# Mutating a minibinder against a bacterial SipW-cognate class signal peptide

Target, a SipW-cognate class signal peptide: MSIRRTLAALAATAALVFAGAAGPALAGSPHFIKNATSAHLSGVDLVVDFKEAGLESGAVETVVASADLSATYSCVNGGNNVPSDPKKTTIDSRVSGSGEFTAGQNGNIVGSVTISPTPADQALDCPNGQDATLFSVVYTNVTIEDLDSGAFLAIRGTFSS

Starting minibinder: NDDDDDDSSGSSISAELVKILADFQYSVRKILHARFPDGENDPIFKQIMKFVHELIRAILAAA

Backbone model:
Amino acid sequence: MSIRRTLAALAATAALVFAGAAGPALAGSPHFIKNATSAHLSGVDLVVDFKEAGLESGAVETVVASADLSATYSCVNGGNNVPSDPKKTTIDSRVSGSGEFTAGQNGNIVGSVTISPTPADQALDCPNGQDATLFSVVYTNVTIEDLDSGAFLAIRGTFSS
Amino acid sequence: NDDDDDDSSGSSISAELVKILADFQYSVRKILHARFPDGENDPIFKQIMKFVHELIRAILAAA
């Protein structure tokens, strides 16, 4: 039980916020650059390209992109033939992808994070002789955030494949 | 998967914890948007999200 470490971490965090009102302004205010941050499909995946500024040089940041996923799956017989009218199941969830990034000397990160749909074999439990197959994805409410700096951006759009 | 996933470094955090924290923060934002019509422009909204972020940082530091 690490009560002392938890208390020390909370105290250090609070002190930085209160005591450093002028200090954080000197290091800049971490934020995503809206016109350099966007999402696009790559197959069934959603790739979020981003730029973040206002970081300390060399800072290591955990960046998370998340989205609401409406994915449609079906159990299909083996082979590549899709029946003309398979029974489809749509499952709604929130999915995420993340990565670690290091700010350059200019205090910026340029990178990308990929969000993937729940694999079909995890989403559906098909009878023997059938394969779970992903038919379509719709991503909405896309967000990107830096868990270390607190930067956040909602990315507009609906991305379907 | 088998024995463990990775945790490949000191500042690396499990993907499960990262997702939980991101989902938590997103859920708080949704609740706040229902209560604060001006959203991110509302100073109370901003203060609440700042507190949530500091809590997330404390959780990450304790992990």

All structures and binding outcomes described here were computed, not measured.

## Trial 1: Ser11→Gly

The predicted effect of Ser11→Gly on binding was neutral, so the starting design remained the current lead. In the binder's first helix, Ser11 only brushed the target's Glu100, and glycine made no lasting contact. The binder shifted, and its His53 gained a hydrogen bond to the backbone of target Asp148, with no net benefit.

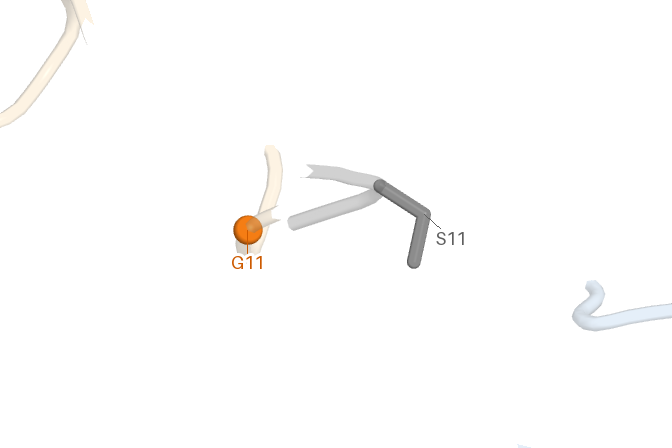
Ser11→Gly, with the old binder overlaid on the new pose and no target residue near enough to draw; close-ups show old side chains in gray, new ones in orange and target residues in blue. Here and below, any dashes link polar atoms that lie close in one sampled model; some don't hold up in repeat predictions, and the text doesn't count them.

## Trial 2: Tyr26→Asp

After Tyr26→Asp, the binder was predicted to hold the target far more loosely than the current lead did. Tyr26, in the first helix, had rested against the target's Arg94 and Thr143. With aspartate, no reliable bound arrangement emerged. A negative charge might seem a good partner for arginine, but the broad aromatic ring probably supplied packing that a short carboxylate could not.

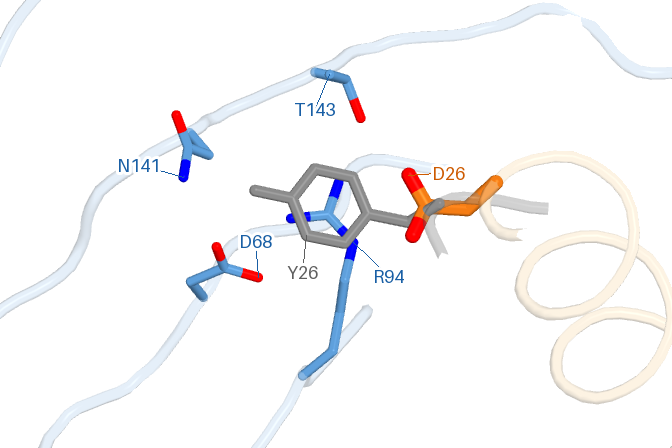
Tyr26→Asp, with target Asp68, Arg94, Asn141 and Thr143.

## Trial 3: Asp23→Asn

Asp23→Asn destabilized the modelled complex and was discarded. Asp23, also in the first helix, grazed the target's Arg94 and Ser96, while asparagine grazed only Arg94 in a shifted pose. The two side chains are similar in size, so the loss may reflect the missing negative charge, which can attract arginine even without close contact.

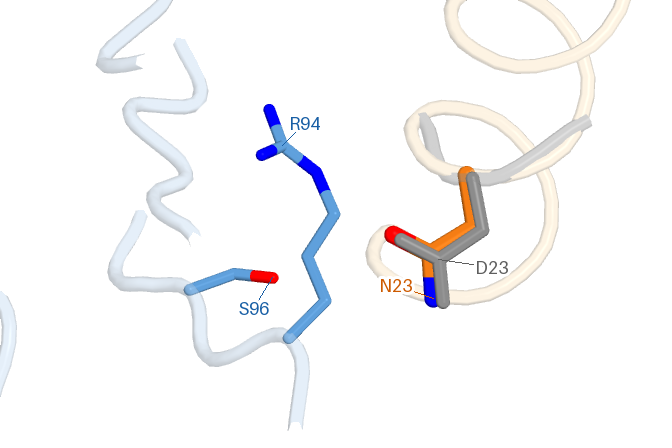
Asp23→Asn near target Arg94 and Ser96, with the old binder overlaid on the new pose.

## Trial 4: Val18→Ile

With Val18→Ile in place, predicted binding stayed level, and valine was retained. This first-helix residue had packed against the target's Thr62, Val64 and Leu147. Isoleucine kept Thr62 and Val64 but lost Leu147. As the pose moved, binder His53 hydrogen-bonded to the backbone of target Leu147 and Asp148, and binder Arg57 settled against Asp148. These gains and losses may have cancelled.

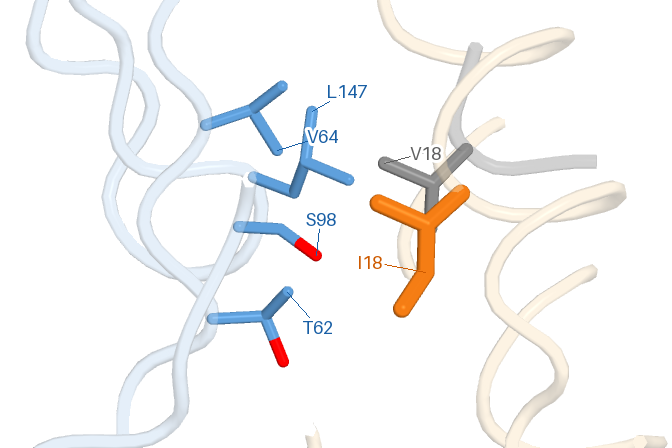
Val18→Ile, with target Thr62, Val64, Ser98 and Leu147.

## Trial 5: Leu60→Phe

The Leu60→Phe variant lost predicted binding strength against the current lead. Leu60, in the second helix, had made hydrophobic contact with the target's Leu147. Phenylalanine gave that up and only skimmed target Thr62 as the binder repositioned. Its rigid ring probably fitted this spot less easily than a more flexible chain.

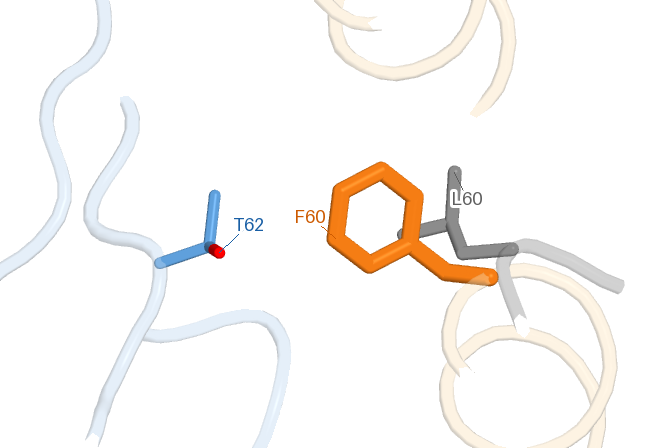
Leu60→Phe near target Thr62, with the old binder overlaid on the new pose.

## Trial 6: Ile56→Trp

The predicted effect of Ile56→Trp was severely detrimental. Ile56, in the second helix, made only light contact with the target's Leu147, yet tryptophan left the binder without a dependable docking position. A light contact need not mean spare room: the bulky indole may have crowded the interface or the binder's own helices.

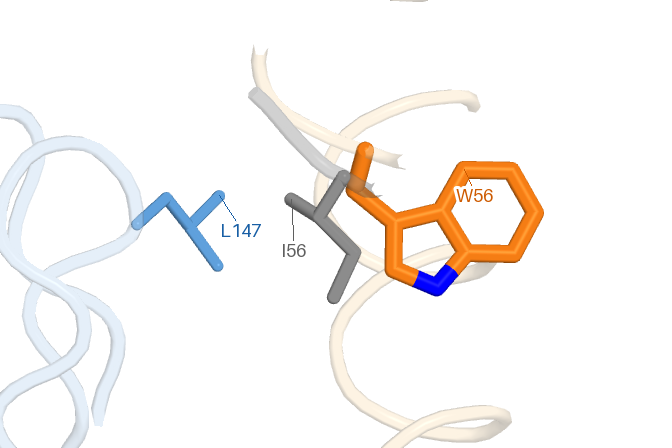
Ile56→Trp beside target Leu147.

## Trial 7: Gln25→Leu

After Gln25→Leu, the binder was predicted to grip more tightly, and this variant became the current lead. In the first helix, Gln25 had grazed the target's Glu145 and Phe152, whereas leucine packed against Glu145. In the adjusted pose, that glutamate also formed a salt bridge with binder Arg29 and a hydrogen bond with binder His53. Binder Tyr26 lost its packing on target Thr143, as did His53 on target Ser149. Leucine may have helped by covering the glutamate's carbon stem while leaving its charged tip available.

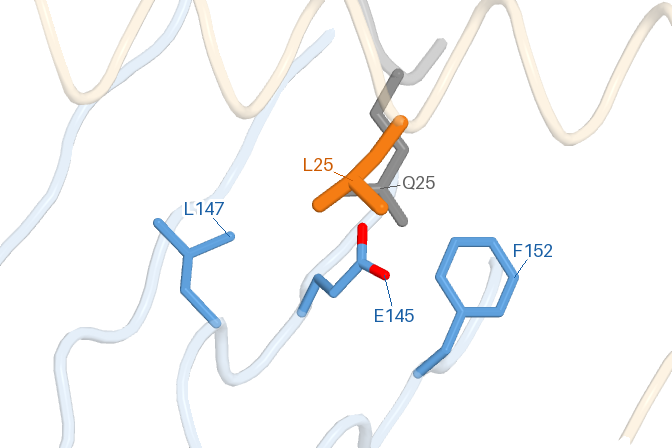
Gln25→Leu, with target Glu145, Leu147 and Phe152.

## Trial 8: His53→Tyr

His53→Tyr stabilized the modelled complex and was carried forward alongside Leu25. From the second helix, both side chains hydrogen-bonded to the target's Glu145 and packed against its Leu147 and Gly150. The pose shifted, and binder Arg29 lost its salt bridge to Glu145. The contacts alone did not explain the gain, though tyrosine's larger ring may have covered this surface better.

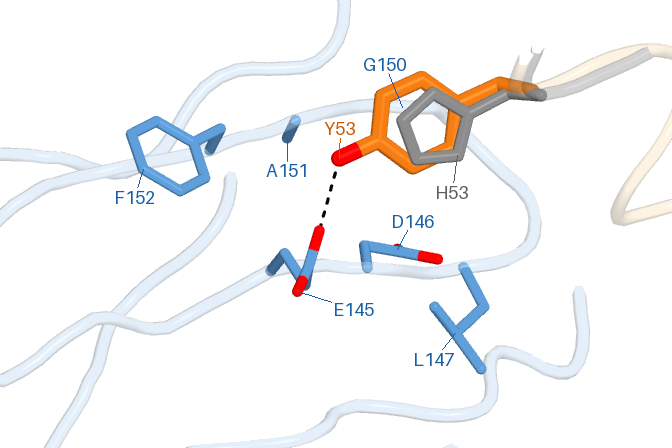
His53→Tyr, with target Glu145, Asp146, Leu147, Gly150, Ala151 and Phe152 and the old binder overlaid on the new pose.

## Trial 9: Ile48→Met

With Ile48→Met in place, predicted binding fell, so isoleucine stayed. Neither residue at this second-helix position kept a regular contact with the target. The binder moved, however, and its Ile56 no longer packed against target Leu147. The effect was presumably indirect, perhaps through altered packing within the binder.

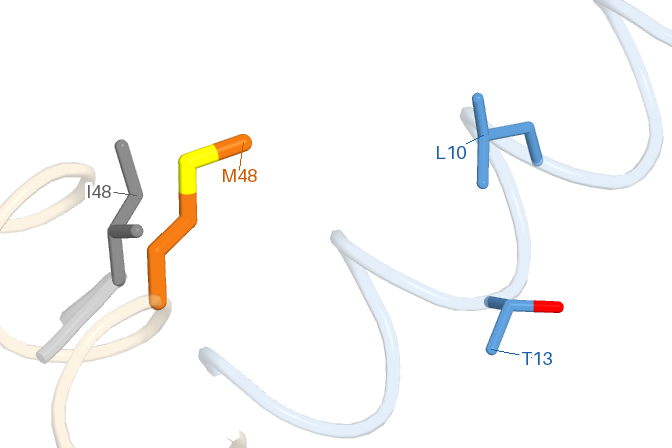
Ile48→Met, with target Leu10 and Thr13.

## Trial 10: Arg57→Tyr

The Arg57→Tyr variant was predicted to bind more weakly than the current lead. Arg57, in the second helix, had lain against the target's loop residue Asp148 and hydrogen-bonded to its backbone. Tyrosine only brushed that residue, and binder Leu25 lost its packing on target Glu145. A long, positive hydrogen-bond donor seemed better suited to this acidic loop.

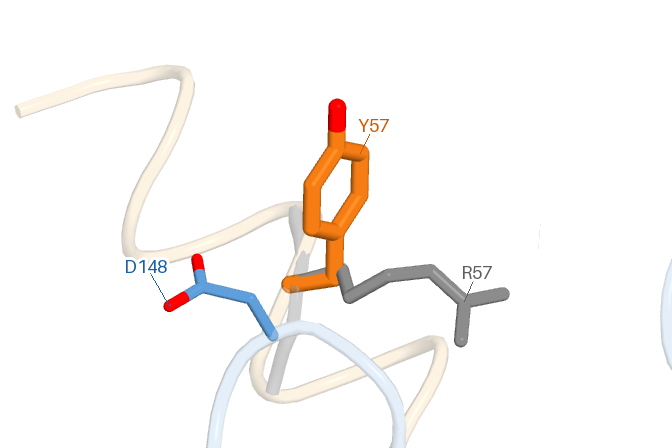
Arg57→Tyr near target Asp148, with the old binder overlaid on the new pose.

## Trial 11: Asp23→Asn

The predicted effect of Asp23→Asn, now tested alongside Leu25 and Tyr53, was detrimental. Both side chains merely skimmed the target's Arg94, but the pose changed and binder Lys19 lost its hydrogen bond to the Arg94 backbone. Together with trial 3, this suggested that the negative charge helped position the first helix.

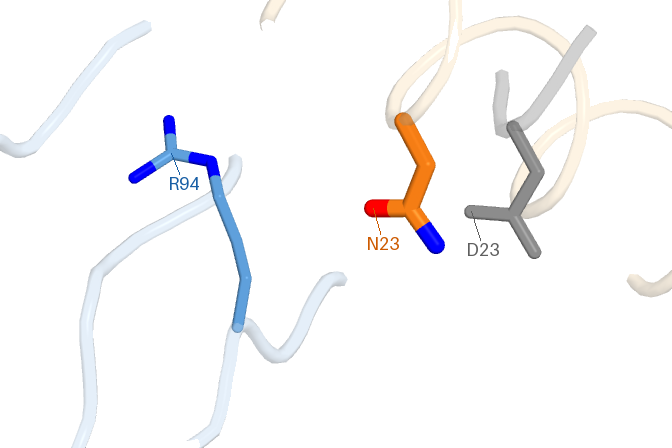
Asp23→Asn beside target Arg94.

## Trial 12: Arg35→Asn

After Arg35→Asn, the binder was predicted to hold on about as tightly as the current lead, which stayed in place. Neither side chain at this first-helix position engaged the target consistently, which probably explains why a change in both charge and length mattered so little.

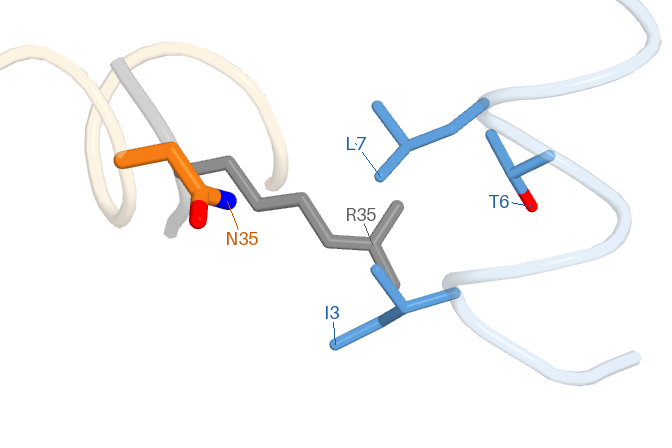
Arg35→Asn, with target Ile3, Thr6 and Leu7.

## Trial 13: Tyr53→Leu

Tyr53→Leu greatly destabilized the modelled complex. Leucine kept the packing on target Gly150 but lost tyrosine's hydrogen bond to Glu145 and its contact with Leu147. In the shifted pose, binder Ile56 also came away from Leu147, and binder Arg29 regained its salt bridge to Glu145 without rescuing the design. Position 53 appeared to need a ring that could also hydrogen-bond, as histidine and tyrosine both could.

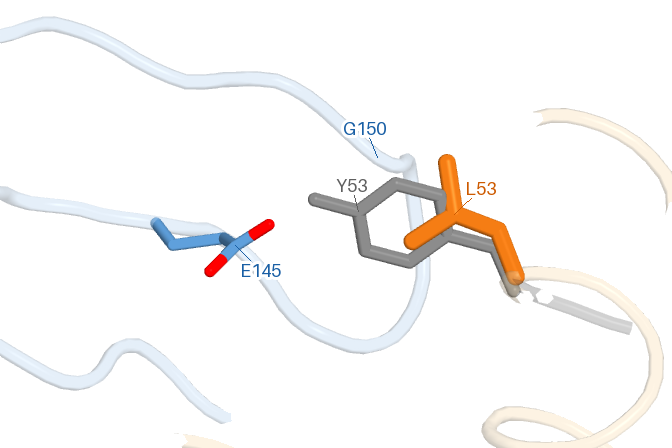
Tyr53→Leu, with target Glu145 and Gly150 and the old binder overlaid on the new pose.

## Trial 14: Lys19→Leu

With Lys19→Leu in place, predicted binding fell sharply. Lys19 had reached from the first helix to hydrogen-bond with the backbone of the target's Arg94, in a strand. Leucine, which has no side-chain donor, packed against target Ser96 instead, and the binder shifted. That nonpolar contact was apparently a poor substitute for a polar anchor.

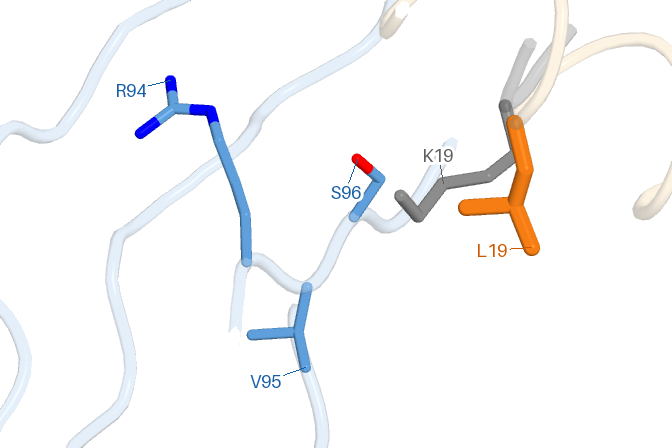
Lys19→Leu, with target Arg94, Val95 and Ser96.

## Trial 15: Leu25→Arg

The Leu25→Arg variant lost predicted strength against the current lead. Where leucine had simply packed on the target's Glu145, arginine formed a salt bridge with it, hydrogen-bonded to the Gly150 backbone and lay against Gly150 and Phe152. As the pose moved, binder Tyr26 regained target Thr143, and binder Tyr53 packed on target Asp148 and bonded to its backbone.

Against these gains, Tyr53 lost its hydrogen bond to Glu145. Arginine may have competed for the glutamate, and burying a charge carries its own cost. A richer set of contacts did not make a better design.

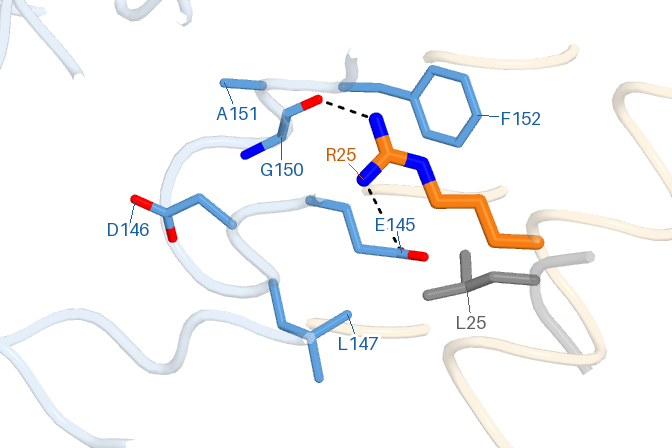
Leu25→Arg, with target Glu145, Asp146, Leu147, Gly150, Ala151 and Phe152.

## Trial 16: Arg29→Gln

The predicted effect of Arg29→Gln was strongly detrimental, and no trustworthy binding pose remained. In the current lead, this first-helix arginine packed against the target's Phe152 without a salt bridge to Glu145. Its flat, positive tip suits an aromatic ring near an acid, and shorter, neutral glutamine probably lacked the reach, the charge or both.

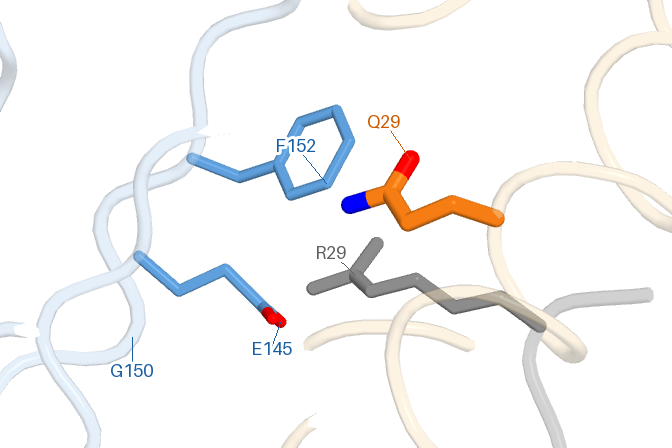
Arg29→Gln, with target Glu145, Gly150 and Phe152.

## Trial 17: Arg57→Phe

After Arg57→Phe, the binder was predicted to hold on far more loosely than the current lead. Phenylalanine still packed against the target's Asp148 but could not hydrogen-bond to its backbone. The binder moved, and a new hydrogen bond from its Ser12 to target Glu100 did not compensate. As with tyrosine, an aromatic ring seemed unable to replace arginine's charge and bonding.

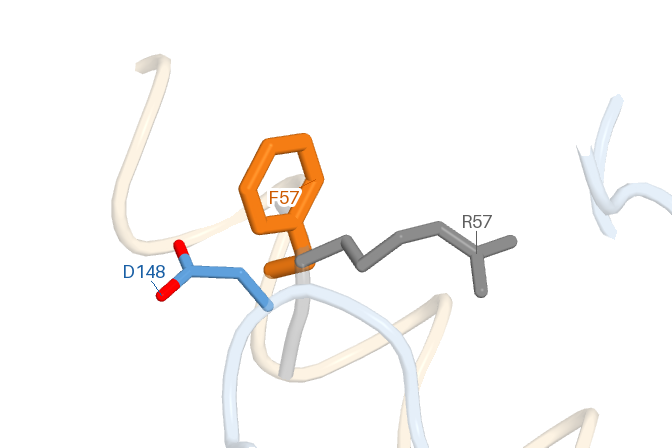
Arg57→Phe near target Asp148, with the old binder overlaid on the new pose.

## Trial 18: Leu60→Arg

Leu60→Arg stabilized the modelled complex, making this variant the current lead. Arginine preserved leucine's packing on the target's Leu147 while adding a hydrogen bond to Thr62 and a salt bridge to Asp148. With the accompanying shift, binder Arg29 recovered its salt bridge to target Glu145, and binder Ile56 lost its packing on Leu147. Unlike phenylalanine, arginine could plausibly serve both sides of this mixed patch, with its carbon chain on the leucine and its tip among polar groups.

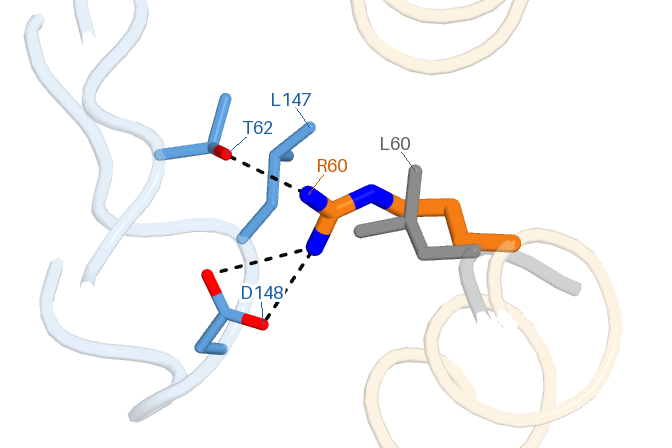
Leu60→Arg, with target Thr62, Leu147 and Asp148.

## Trial 19: Val18→Ile

With Val18→Ile added to the Arg60 design, predicted binding stayed level, and the mutation was not kept. Valine packed against the target's Val64 and Leu147, and isoleucine extended this to Thr62. As in trial 4, the patch seemed to accept either branched hydrophobic side chain.

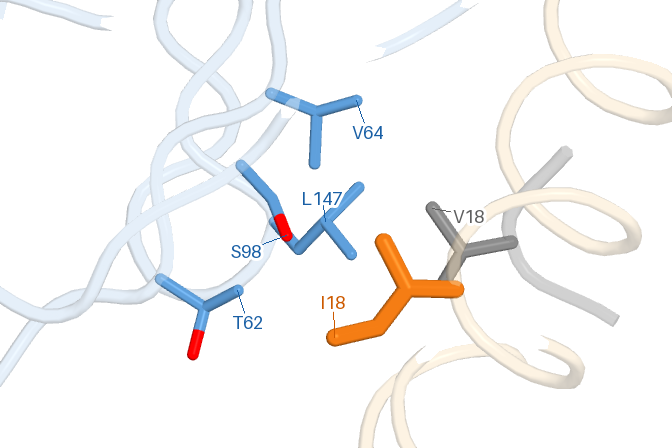
Val18→Ile, with target Thr62, Val64, Ser98 and Leu147.

## The best design

The best design carried Gln25→Leu + His53→Tyr + Leu60→Arg. It was predicted to bind far better than the starting design, with a confidently modelled interface.

Final sequence: NDDDDDDSSGSSISAELVKILADFLYSVRKILHARFPDGENDPIFKQIMKFVYELIRAIRAAA

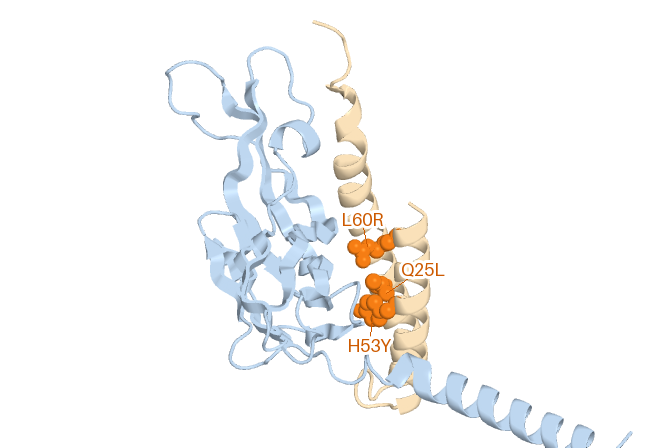
The final complex, with the target in pale blue, the binder in pale orange and side chains that differ from the start as orange spheres.

## What this target wants from a binder

On the first helix, the predictions favored valine or isoleucine at position 18 against the target's Val64 and Leu147. Around target Arg94, they favored Lys19 to bond with the backbone, Tyr26 for broad packing and a negative Asp23 nearby. Arg29 lay against target Phe152 and paired with Glu145. Leucine was preferred to glutamine or arginine at position 25, although it was not a main contact in the final model. The binder's loop residue Glu40 also packed on Phe152 but was never varied.

On the second helix, the predictions favored side chains combining packing with polar bonding. Tyr53 linked the target's Glu145, Leu147 and Gly150, Arg57 rested on Asp148, and Arg60 spanned Thr62, Leu147 and Asp148.

The predictions argued against bulky aromatics at binder positions 56, 57 and 60, against leucine in place of the hydrogen-bond donors at 19 and 53, and against shorter side chains at 26 and 29. Even Ile48, with no regular target contact, was better left alone than changed to methionine. Overall, they favored covering the target's hydrophobic spots while giving Glu145, Asp148 and the Arg94 backbone well-placed polar partners.